# Mutating a nanobody against a MobA-like NTP transferase domain

The target was a MobA-like NTP transferase domain-containing protein from Actinomycetota.

Target sequence: MRRRGYVLAGGNSRRMGVDKAFLRVSSQSAVERQCQLLQEICPDGVFIVGRNKELFESQPWVHLEDQDGGQGPLDGIATALNHAQEGIAFILAVDLFTVTKDDFDALYLAMSQSQADVVYAYSTDDKQIEVNQPLCSAWRVSSTSDIVNRSLAAGERKVSQVVQTLETMRVLVPFSHLANVNSPEDFSRLKS

Starting nanobody, numbered sequentially rather than by an antibody scheme: DVQLVESGGGVVQPGGSLRLSCVASGYTVSKLFMGWYRQAPGKEREKVAHISVLGETQYADSAKGRFTISRDESKNTVYLQMNSLRPEDTAAYYCRASIQGTRDGYWGQGTLVTVSS

Folding the sequences together gives this model.
Amino acid sequence: MRRRGYVLAGGNSRRMGVDKAFLRVSSQSAVERQCQLLQEICPDGVFIVGRNKELFESQPWVHLEDQDGGQGPLDGIATALNHAQEGIAFILAVDLFTVTKDDFDALYLAMSQSQADVVYAYSTDDKQIEVNQPLCSAWRVSSTSDIVNRSLAAGERKVSQVVQTLETMRVLVPFSHLANVNSPEDFSRLKS
Amino acid sequence: DVQLVESGGGVVQPGGSLRLSCVASGYTVSKLFMGWYRQAPGKEREKVAHISVLGETQYADSAKGRFTISRDESKNTVYLQMNSLRPEDTAAYYCRASIQGTRDGYWGQGTLVTVSS
Repeated sequence: MRRRGYVLAGGNSRRMGVDKAFLRVSSQSAVERQCQLLQEICPDGVFIVGRNKELFESQPWVHLEDQDGGQGPLDGIATALNHAQEGIAFILAVDLFTVTKDDFDALYLAMSQSQADVVYAYSTDDKQIEVNQPLCSAWRVSSTSDIVNRSLAAGERKVSQVVQTLETMRVLVPFSHLANVNSPEDFSRLKS
Repeated sequence: DVQLVESGGGVVQPGGSLRLSCVASGYTVSKLFMGWYRQAPGKEREKVAHISVLGETQYADSAKGRFTISRDESKNTVYLQMNSLRPEDTAAYYCRASIQGTRDGYWGQGTLVTVSS
């Protein structure tokens, strides 16, 4: 089964207080880290998905632009699924820097041993509340691309809503692996 | 522990109709992702239709416009209404259920559908 990786590096930064020059450098480092991780899993290619092509011109990975303005991660997932056409599409949001190769190995194993349409990472926080991360996930392209495209056409923007219309399985990962990068301090921790 | 029992298979002429039933026990059908699969002799098992926990349906291309999946929570049952049947619809039909987000997937024993003149 073909395996392709897609790093979602969508639109303008969600961190409005970060210096734009620093954000550009940090985004390039983030994309590089995520693409290198996915290369260990995805022998059939790794791709950057988003609208800011110029931020990643020096990167060796092929950039795919969102067709519908990149209004959220569901648009990025649709772009990935339409490009992949078959097999498994691995999805990784650029800001999930603590995810490991072992997490993606577990996603692949669960997908290959099941009928699931989507397998995604989850954990529980220190209050035992579940945290679901559908942007650290494996998608069976043949069973998901039409549903995702129809949902977008109907005005849906939330990945969590689309996932509920699919057959899903979850993989438990350490909670620390689902941390988002939200500040310069977060970026500094990831470089060490 | 979910158990699934299919019924409603049989022999029918081309152009005819059948309604398959899948009675679930051990779990409420509205909380299950439910689907119908089929397997013709010598072929791989293929999905025919599904109904999600949100009640949204999807059909294989070979089934669109002819088959309808539905559920009845009061009877804890999922149906496949099959219309305009063709000889190539001849197969064993299997109900599948899964508990979302878990490894828990269940199959029924199957019900045979034969379409012949």

All structures and effects on binding were computed, not measured.

## Step 1: p.Glu56Thr and p.Arg103Pro

In the starting nanobody, the first parent, Glu56 in CDR2 lay against target Thr165, and Arg103 in CDR3 against target Met169. Replacing both left predicted binding essentially unchanged, so the parent was kept.

Thr56 held its contact, while Pro103 only grazed Met169. Gains elsewhere, including a salt bridge from binder Lys64 to target Asp146, may have offset a lost backbone hydrogen bond between binder Gly101 and target Arg170.

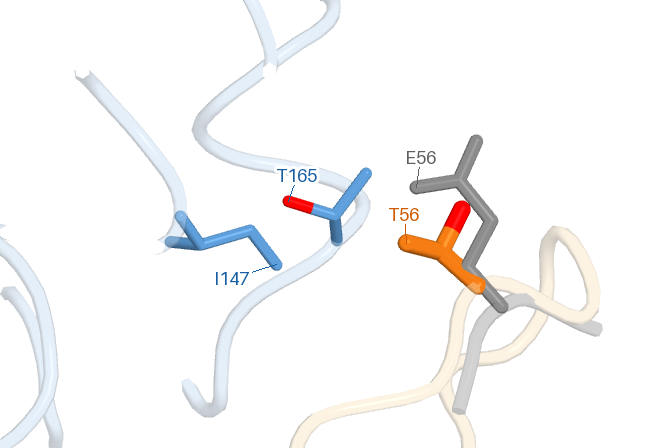
The p.Glu56Thr mutation near target Ile147 and Thr165, with the old side chain gray, the new one orange and target residues blue. In every panel, a dashed line is a polar contact in that particular model; the text goes by what most predictions agree on, which may be fewer bonds.

## Step 2: p.Phe33Tyr, p.Glu56Ser, p.Ser98Asp and p.Gly101Leu

Phe33 in CDR1 packed against target Leu166 and Glu167, and Glu56 against Thr165. In CDR3, Ser98 hydrogen-bonded to target Glu167, and the Gly101 backbone to Thr168 and Arg170. The predicted effect was strongly negative.

No reliable complex emerged. Repulsion between Asp98 and target Glu167 was one plausible cause.

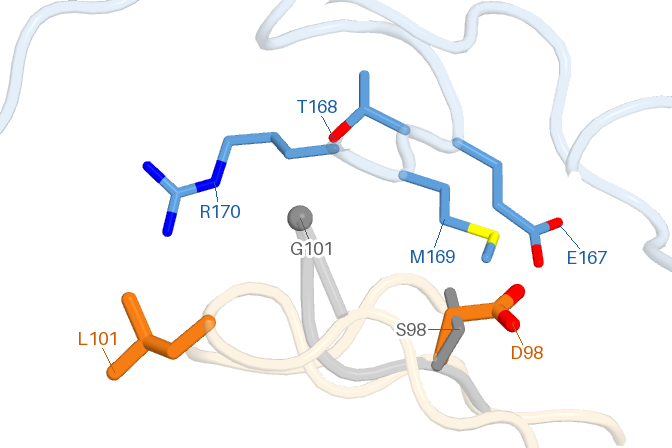
Mutations p.Gly101Leu and p.Ser98Asp, laid onto the parent's pose beside target Glu167 to Arg170.

## Step 3: p.His50Thr, p.Ser52Ala and p.Glu56Asp

In CDR2, His50 brushed target Ile147 and Thr165, while Ser52 and Glu56 rested on Thr165. Shortening all three was predicted to improve binding, and this variant became the parent.

Thr50 made no lasting contact, Ala52 and Asp56 stayed on target Thr165, and binder Trp107 reached target Gln115. Smaller side chains may have let the nanobody settle more snugly.

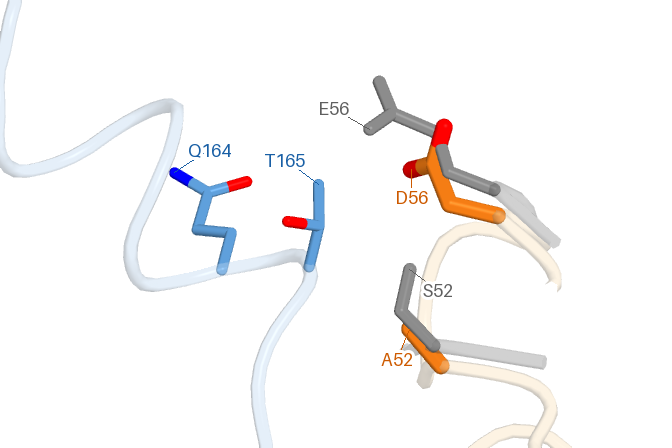
Mutations p.Ser52Ala and p.Glu56Asp beside target Gln164 and Thr165.

## Step 4: p.Leu54Pro, p.Gln58Tyr, p.Arg103Pro and p.Asp104Leu

Leu54 skimmed target Gln164, Gln58 leaned on Ile147, and Arg103 on Met169; Asp104 had no regular partner. The mutations were expected to enhance affinity, and all four were carried forward.

Tyr58 packed on target Ile147, the prolines made only glancing contacts, and Leu104 had no steady partner. Binder Gly101 lost its backbone-to-backbone bond with target Arg170. An aromatic ring may have suited the nonpolar isoleucine, or the prolines may have stiffened the loops.

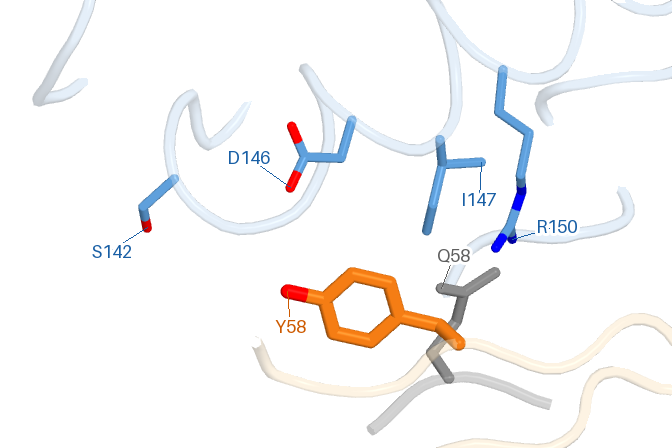
The p.Gln58Tyr mutation near target Asp146, Ile147 and Arg150.

## Step 5: p.Pro54Ala and p.Gly101Trp

Pro54 lightly touched target Gln164, and Gly101 bonded through its backbone to Thr168 and Arg170. This pair was predicted to impair binding and was dropped.

Trp101 spread across target Tyr120, Val163, Gln164, Thr168 and Arg170, but Ala54 lost touch and binder Ser98 lost its hydrogen bond to target Glu167. The bulky indole may have shifted CDR3, so broader contact need not mean a better fit.

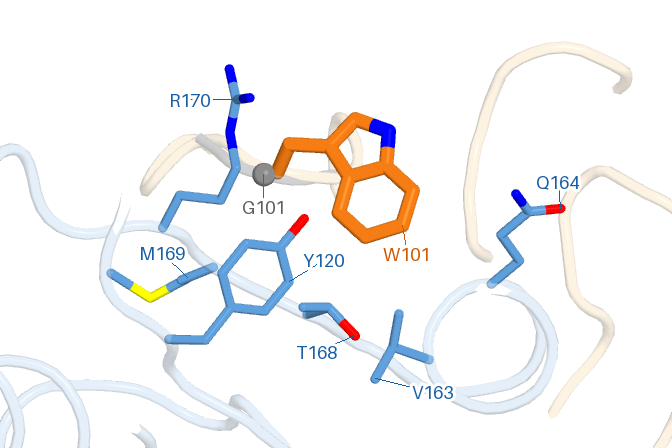
The p.Gly101Trp mutation among target Tyr120, Val163, Gln164, Thr168 and Arg170.

## Step 6: p.Phe33Lys, p.Pro54Thr, p.Arg96His and p.Gln100Ser

Phe33 covered target Leu166 and Glu167, and Pro54 grazed Gln164. In CDR3, Arg96 formed a salt bridge with target Glu167, and Gln100 hydrogen-bonded to the backbone of Leu166 and Thr168. Expected affinity fell sharply.

The variant could not be placed with confidence. Histidine and serine were probably too short to preserve those polar links.

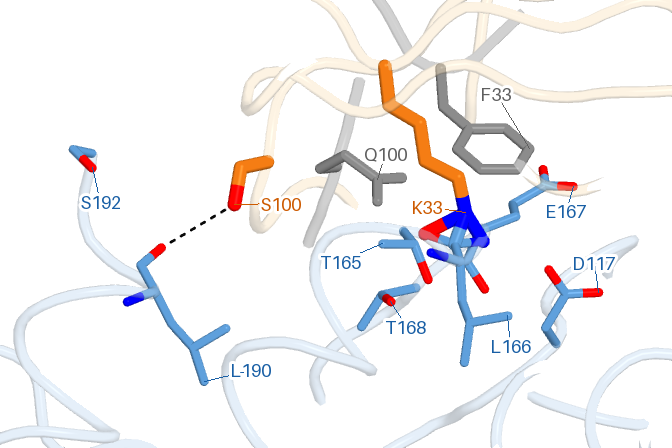
Mutations p.Phe33Lys and p.Gln100Ser near target Thr165 to Thr168.

## Step 7: p.Phe33His, p.Thr57Ser, p.Tyr58Asn and p.Thr102Ala

Phe33 sat on target Leu166 and Glu167, and Tyr58 on Ile147. Thr57 had no stable contact, and Thr102 only brushed target Thr168 and Met169. The set was predicted to impair binding severely.

Its binding position was uncertain, perhaps because two packing residues had become more polar.

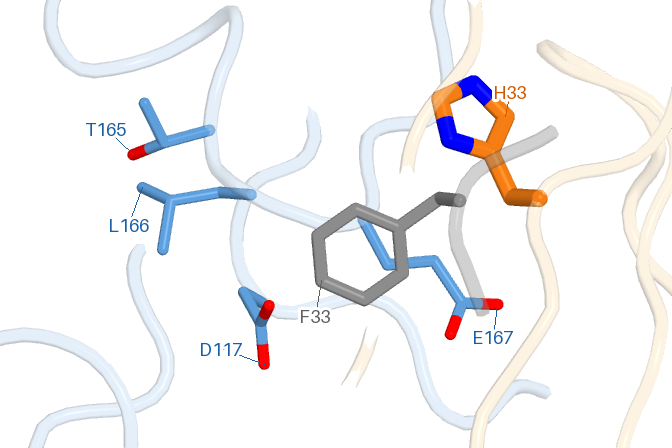
The p.Phe33His mutation near target Leu166 and Glu167.

## Step 8: p.Phe33His, p.Ile99Leu, p.Thr102Leu and p.Pro103Leu

Ile99, Thr102 and Pro103 made light contacts around target Thr168 and Met169, while Phe33 packed on Leu166 and Glu167. Here the predicted effect was heavily negative.

Again no dependable pose appeared. Suspicion fell on His33, shared with the previous step, though the leucines could have reshaped CDR3.

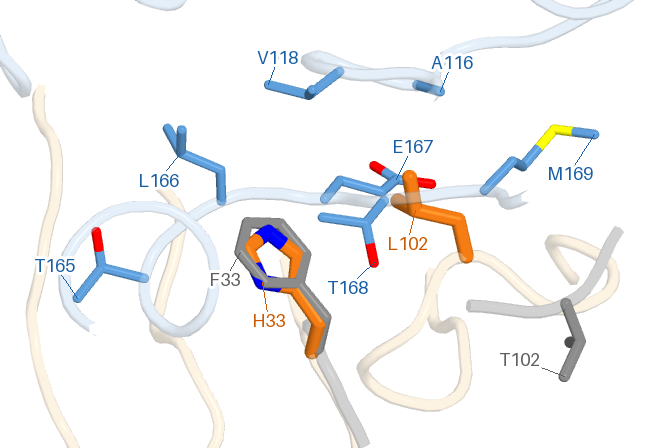
Mutations p.Phe33His and p.Thr102Leu, overlaid on the parent's pose beside target Leu166 to Met169.

## Step 9: p.Ala52Tyr and p.Ser98Arg

Ala52 nestled against target Thr165, and Ser98 hydrogen-bonded to Glu167. Enlarging both was expected to reduce affinity greatly.

No convincing complex formed. Although arginine complements glutamate in charge, these positions may have lacked room for large side chains.

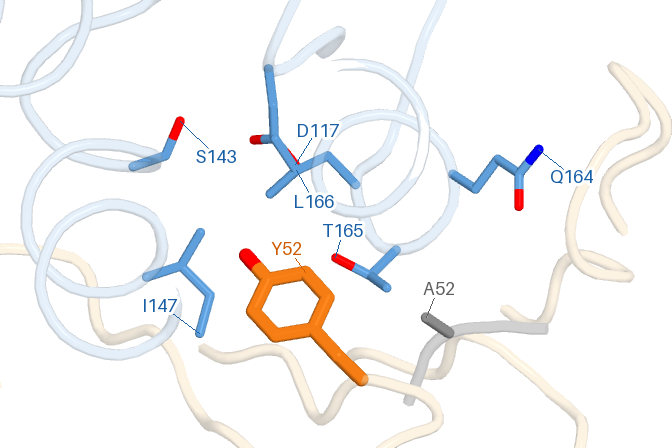
The p.Ala52Tyr mutation near target Gln164, Thr165 and Leu166.

## Step 10: p.Tyr58Ile and p.Gly101Tyr

Tyr58 lay on target Ile147, and Gly101 offered only its backbone to Thr168 and Arg170. The predicted effect was positive, making this variant the parent.

Ile58 kept a nonpolar contact with target Ile147. Tyr101 paired backbone to backbone with target Thr168 and Arg170 and packed against both, while binder Gln100 gained packing on Thr168. Tyrosine apparently covered this strand without costing the Ser98 hydrogen bond, which the tryptophan variant had lost.

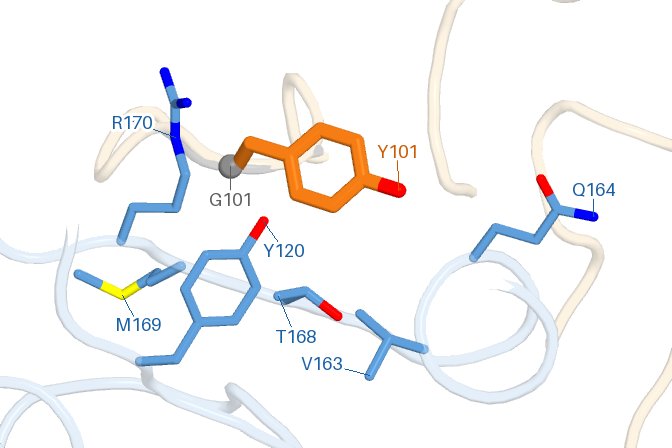
The p.Gly101Tyr mutation beside target Tyr120, Thr168 and Arg170.

## Step 11: p.Phe33Gln, p.Asp56Val and p.Ile58Asn

Phe33 contacted target Leu166 and Glu167, Asp56 met Thr165, and Ile58 met Ile147. These mutations were predicted to impair binding and were not kept.

Val56 and Asn58 retained their packing. New hydrogen bonds joined Gln33 to the backbone of target Leu166, Gln100 to that of Val163, and Asn58 to target Arg150. They seemingly could not repay the loss of the aromatic packing and of binder Ser98's bond to target Glu167.

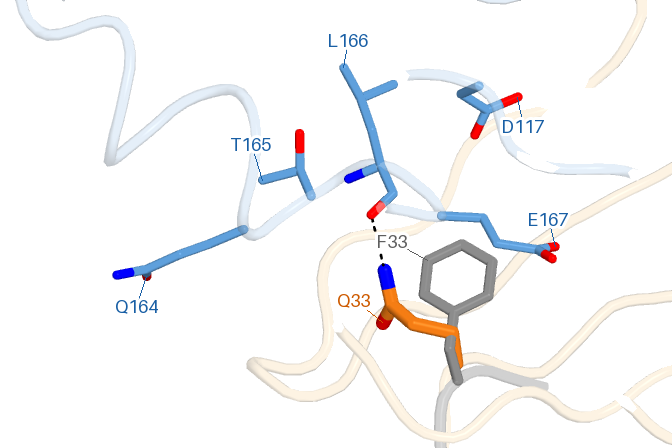
The p.Phe33Gln mutation beside target Leu166 and Glu167.

## Step 12: p.Ala52Thr, p.Ile58Val and p.Tyr101Pro

Ala52 touched target Thr165, Ile58 touched Ile147, and Tyr101 ran alongside Thr168 and Arg170. A large reduction in affinity was expected.

The modelled placement was unreliable. Proline has no backbone NH to donate, so it probably disrupted pairing with the target strand.

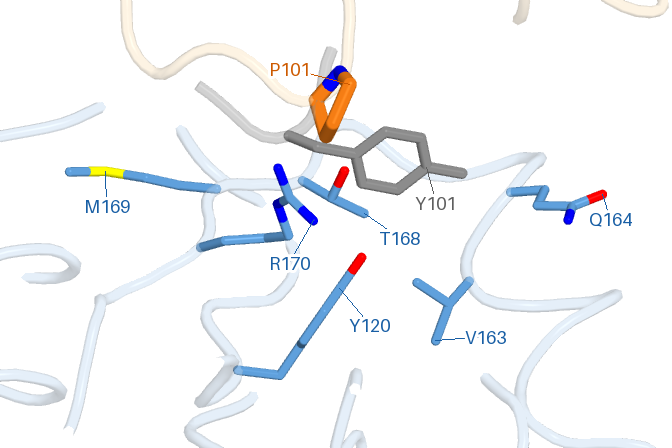
The p.Tyr101Pro mutation near target Thr168, Met169 and Arg170.

## Step 13: p.Asp56Gly, p.Arg96Asp and p.Ser98Asn

Asp56 rested on target Thr165. Arg96 packed on target Gln115 and, with Ser98, held Glu167. The combination was predicted to impair binding badly.

No trustworthy pose remained, plausibly because Asp96 turned a salt bridge into a repulsion.

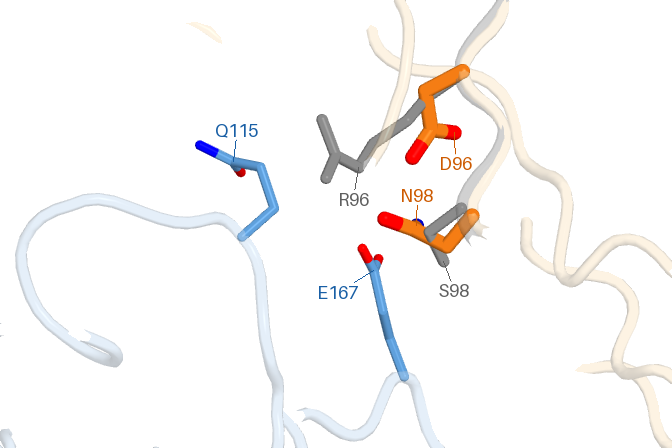
Mutations p.Arg96Asp and p.Ser98Asn, set onto the parent's pose near target Gln115 and Glu167.

## Step 14: p.Tyr101Gly and p.Thr102Ser

Tyr101 both bonded to and packed on target Thr168 and Arg170, while Thr102 skimmed Thr168 and Met169. Trimming them had a negative predicted effect, and the parent stood.

Gly101 preserved the backbone pairing, and Ser102 kept the same faint contacts. The missing ring was therefore the likeliest cause, suggesting that tyrosine's packing mattered.

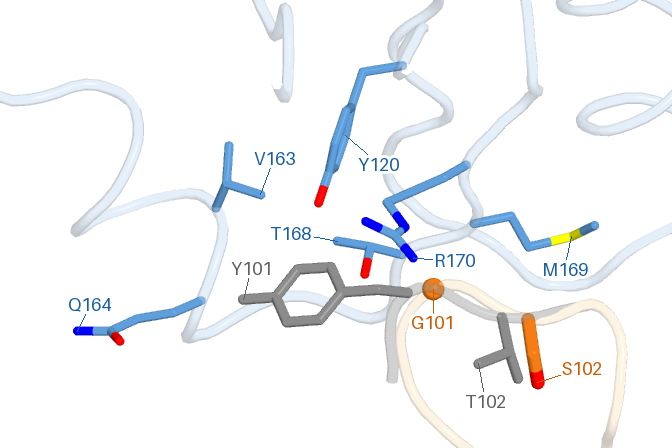
Mutations p.Tyr101Gly and p.Thr102Ser beside target Thr168, Met169 and Arg170.

## Step 15: p.Phe33Asp, p.Pro54Leu, p.Ile58Leu and p.Gln100Leu

Phe33 packed on target Leu166 and Glu167, Pro54 on Gln164, and Ile58 on Ile147. Gln100 bonded to the target backbone at Leu166 and Thr168. The predicted effect was steeply negative.

The complex was poorly defined. Asp33 may have repelled target Glu167, and leucine's side chain could not supply glutamine's hydrogen bonds.

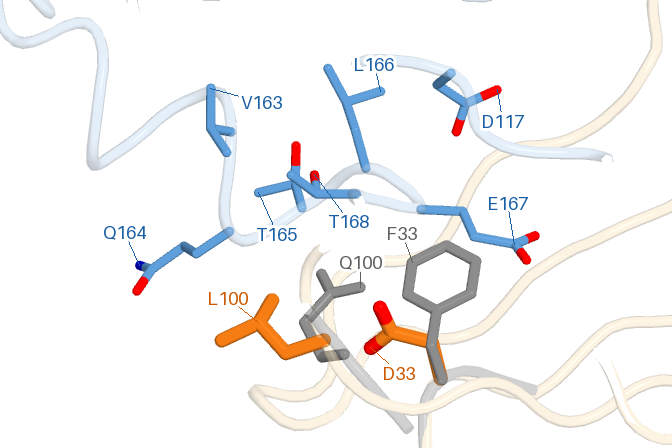
Mutations p.Gln100Leu and p.Phe33Asp, laid onto the parent's pose near target Leu166, Glu167 and Thr168.

## Step 16: p.Pro54Leu and p.Gln100Ile

Pro54 pressed on target Gln164, while the Gln100 amide gripped the backbone of Leu166 and Thr168. The pair was expected to reduce affinity substantially.

Leu54 only grazed target Gln164, and Ile100 lost the hydrogen bonds and scarcely reached Thr168, although binder Pro103 gained packing on target Met169. Since earlier parents had tolerated Leu54, losing the amide was probably the main cost.

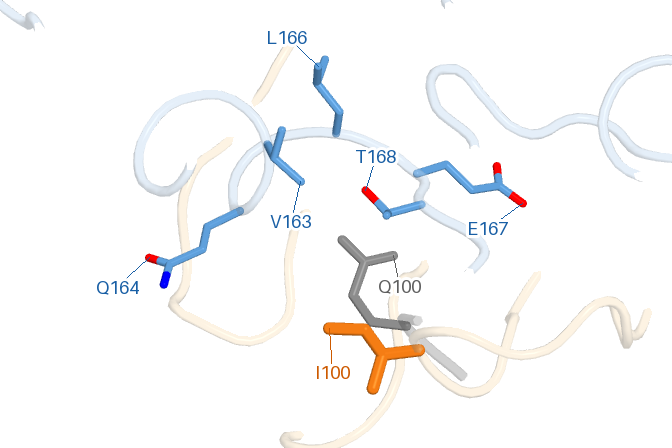
The p.Gln100Ile mutation near target Leu166, Glu167 and Thr168.

## Step 17: p.Phe33Leu and p.Ser98Asn

Phe33 and Ser98 both contacted target Glu167, with the ring also covering Leu166. These modest chemical changes were predicted to impair binding drastically.

No credible pose was found, hinting that shape mattered here as well as polarity, though either mutation could have been responsible.

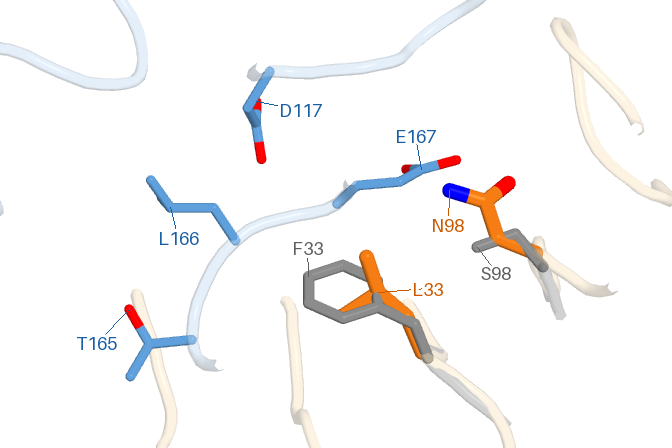
Mutations p.Phe33Leu and p.Ser98Asn, overlaid on the parent's pose beside target Leu166 and Glu167.

## Step 18: p.Phe33Asn, p.Arg96Asn and p.Pro103Phe

Phe33 lay over target Leu166 and Glu167, Arg96 paired with Glu167, and Pro103 brushed Met169. The predicted effect was very negative.

The nanobody had no well-defined placement, probably because the asparagines removed both the ring and the positive charge beside target Glu167.

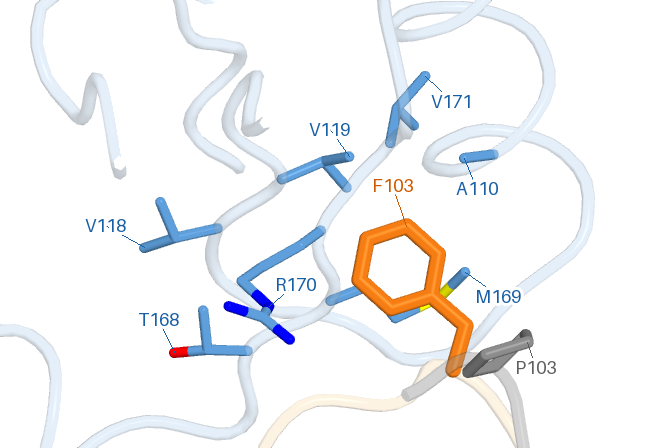
The p.Pro103Phe mutation, set onto the parent's pose near target Thr168, Met169 and Arg170.

## The best design and what the target favors

The best design came from step 10 and also carried the mutations retained from steps 3 and 4. It had a confidently modelled interface and was predicted to bind far better than the start.

Final sequence: DVQLVESGGGVVQPGGSLRLSCVASGYTVSKLFMGWYRQAPGKEREKVATIAVPGDTIYADSAKGRFTISRDESKNTVYLQMNSLRPEDTAAYYCRASIQYTPLGYWGQGTLVTVSS

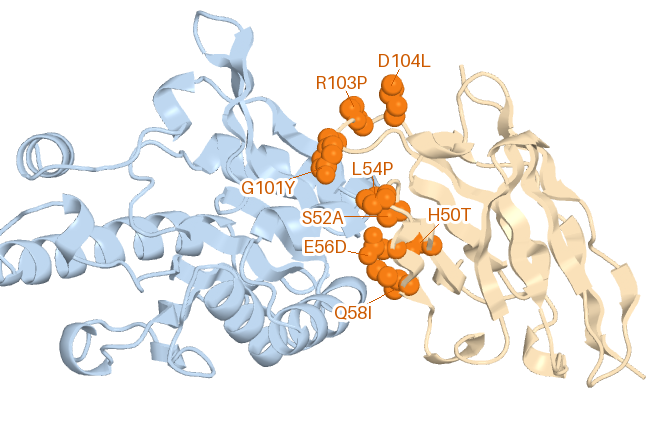
The final complex, with the target pale blue, the binder pale orange and side chains that differ from the start as orange spheres.

The predictions favored a binder organized around target Thr165 to Arg170. At its core, binder Phe33 supplied an aromatic face for target Leu166 and Glu167, while Arg96 and Ser98 gave that glutamate a positive charge and a small hydroxyl. The Gln100 amide bonded to the target backbone, and Tyr101 combined strand pairing with packing on target Thr168 and Arg170.

In CDR2, the favored designs placed compact side chains at 52 and 56 against target Thr165, proline at 54 by Gln164, and a hydrophobic residue at 58 against Ile147. In the framework, Lys47 formed a salt bridge with target Asp117, and Trp107 packed on target Gln115.

The predictions argued against acids near target Glu167, bulk at binder position 52, and proline or tryptophan at 101. Every variant replacing binder Phe33, Arg96, Ser98 or Gln100 fared worse, although none of these mutations was tested alone.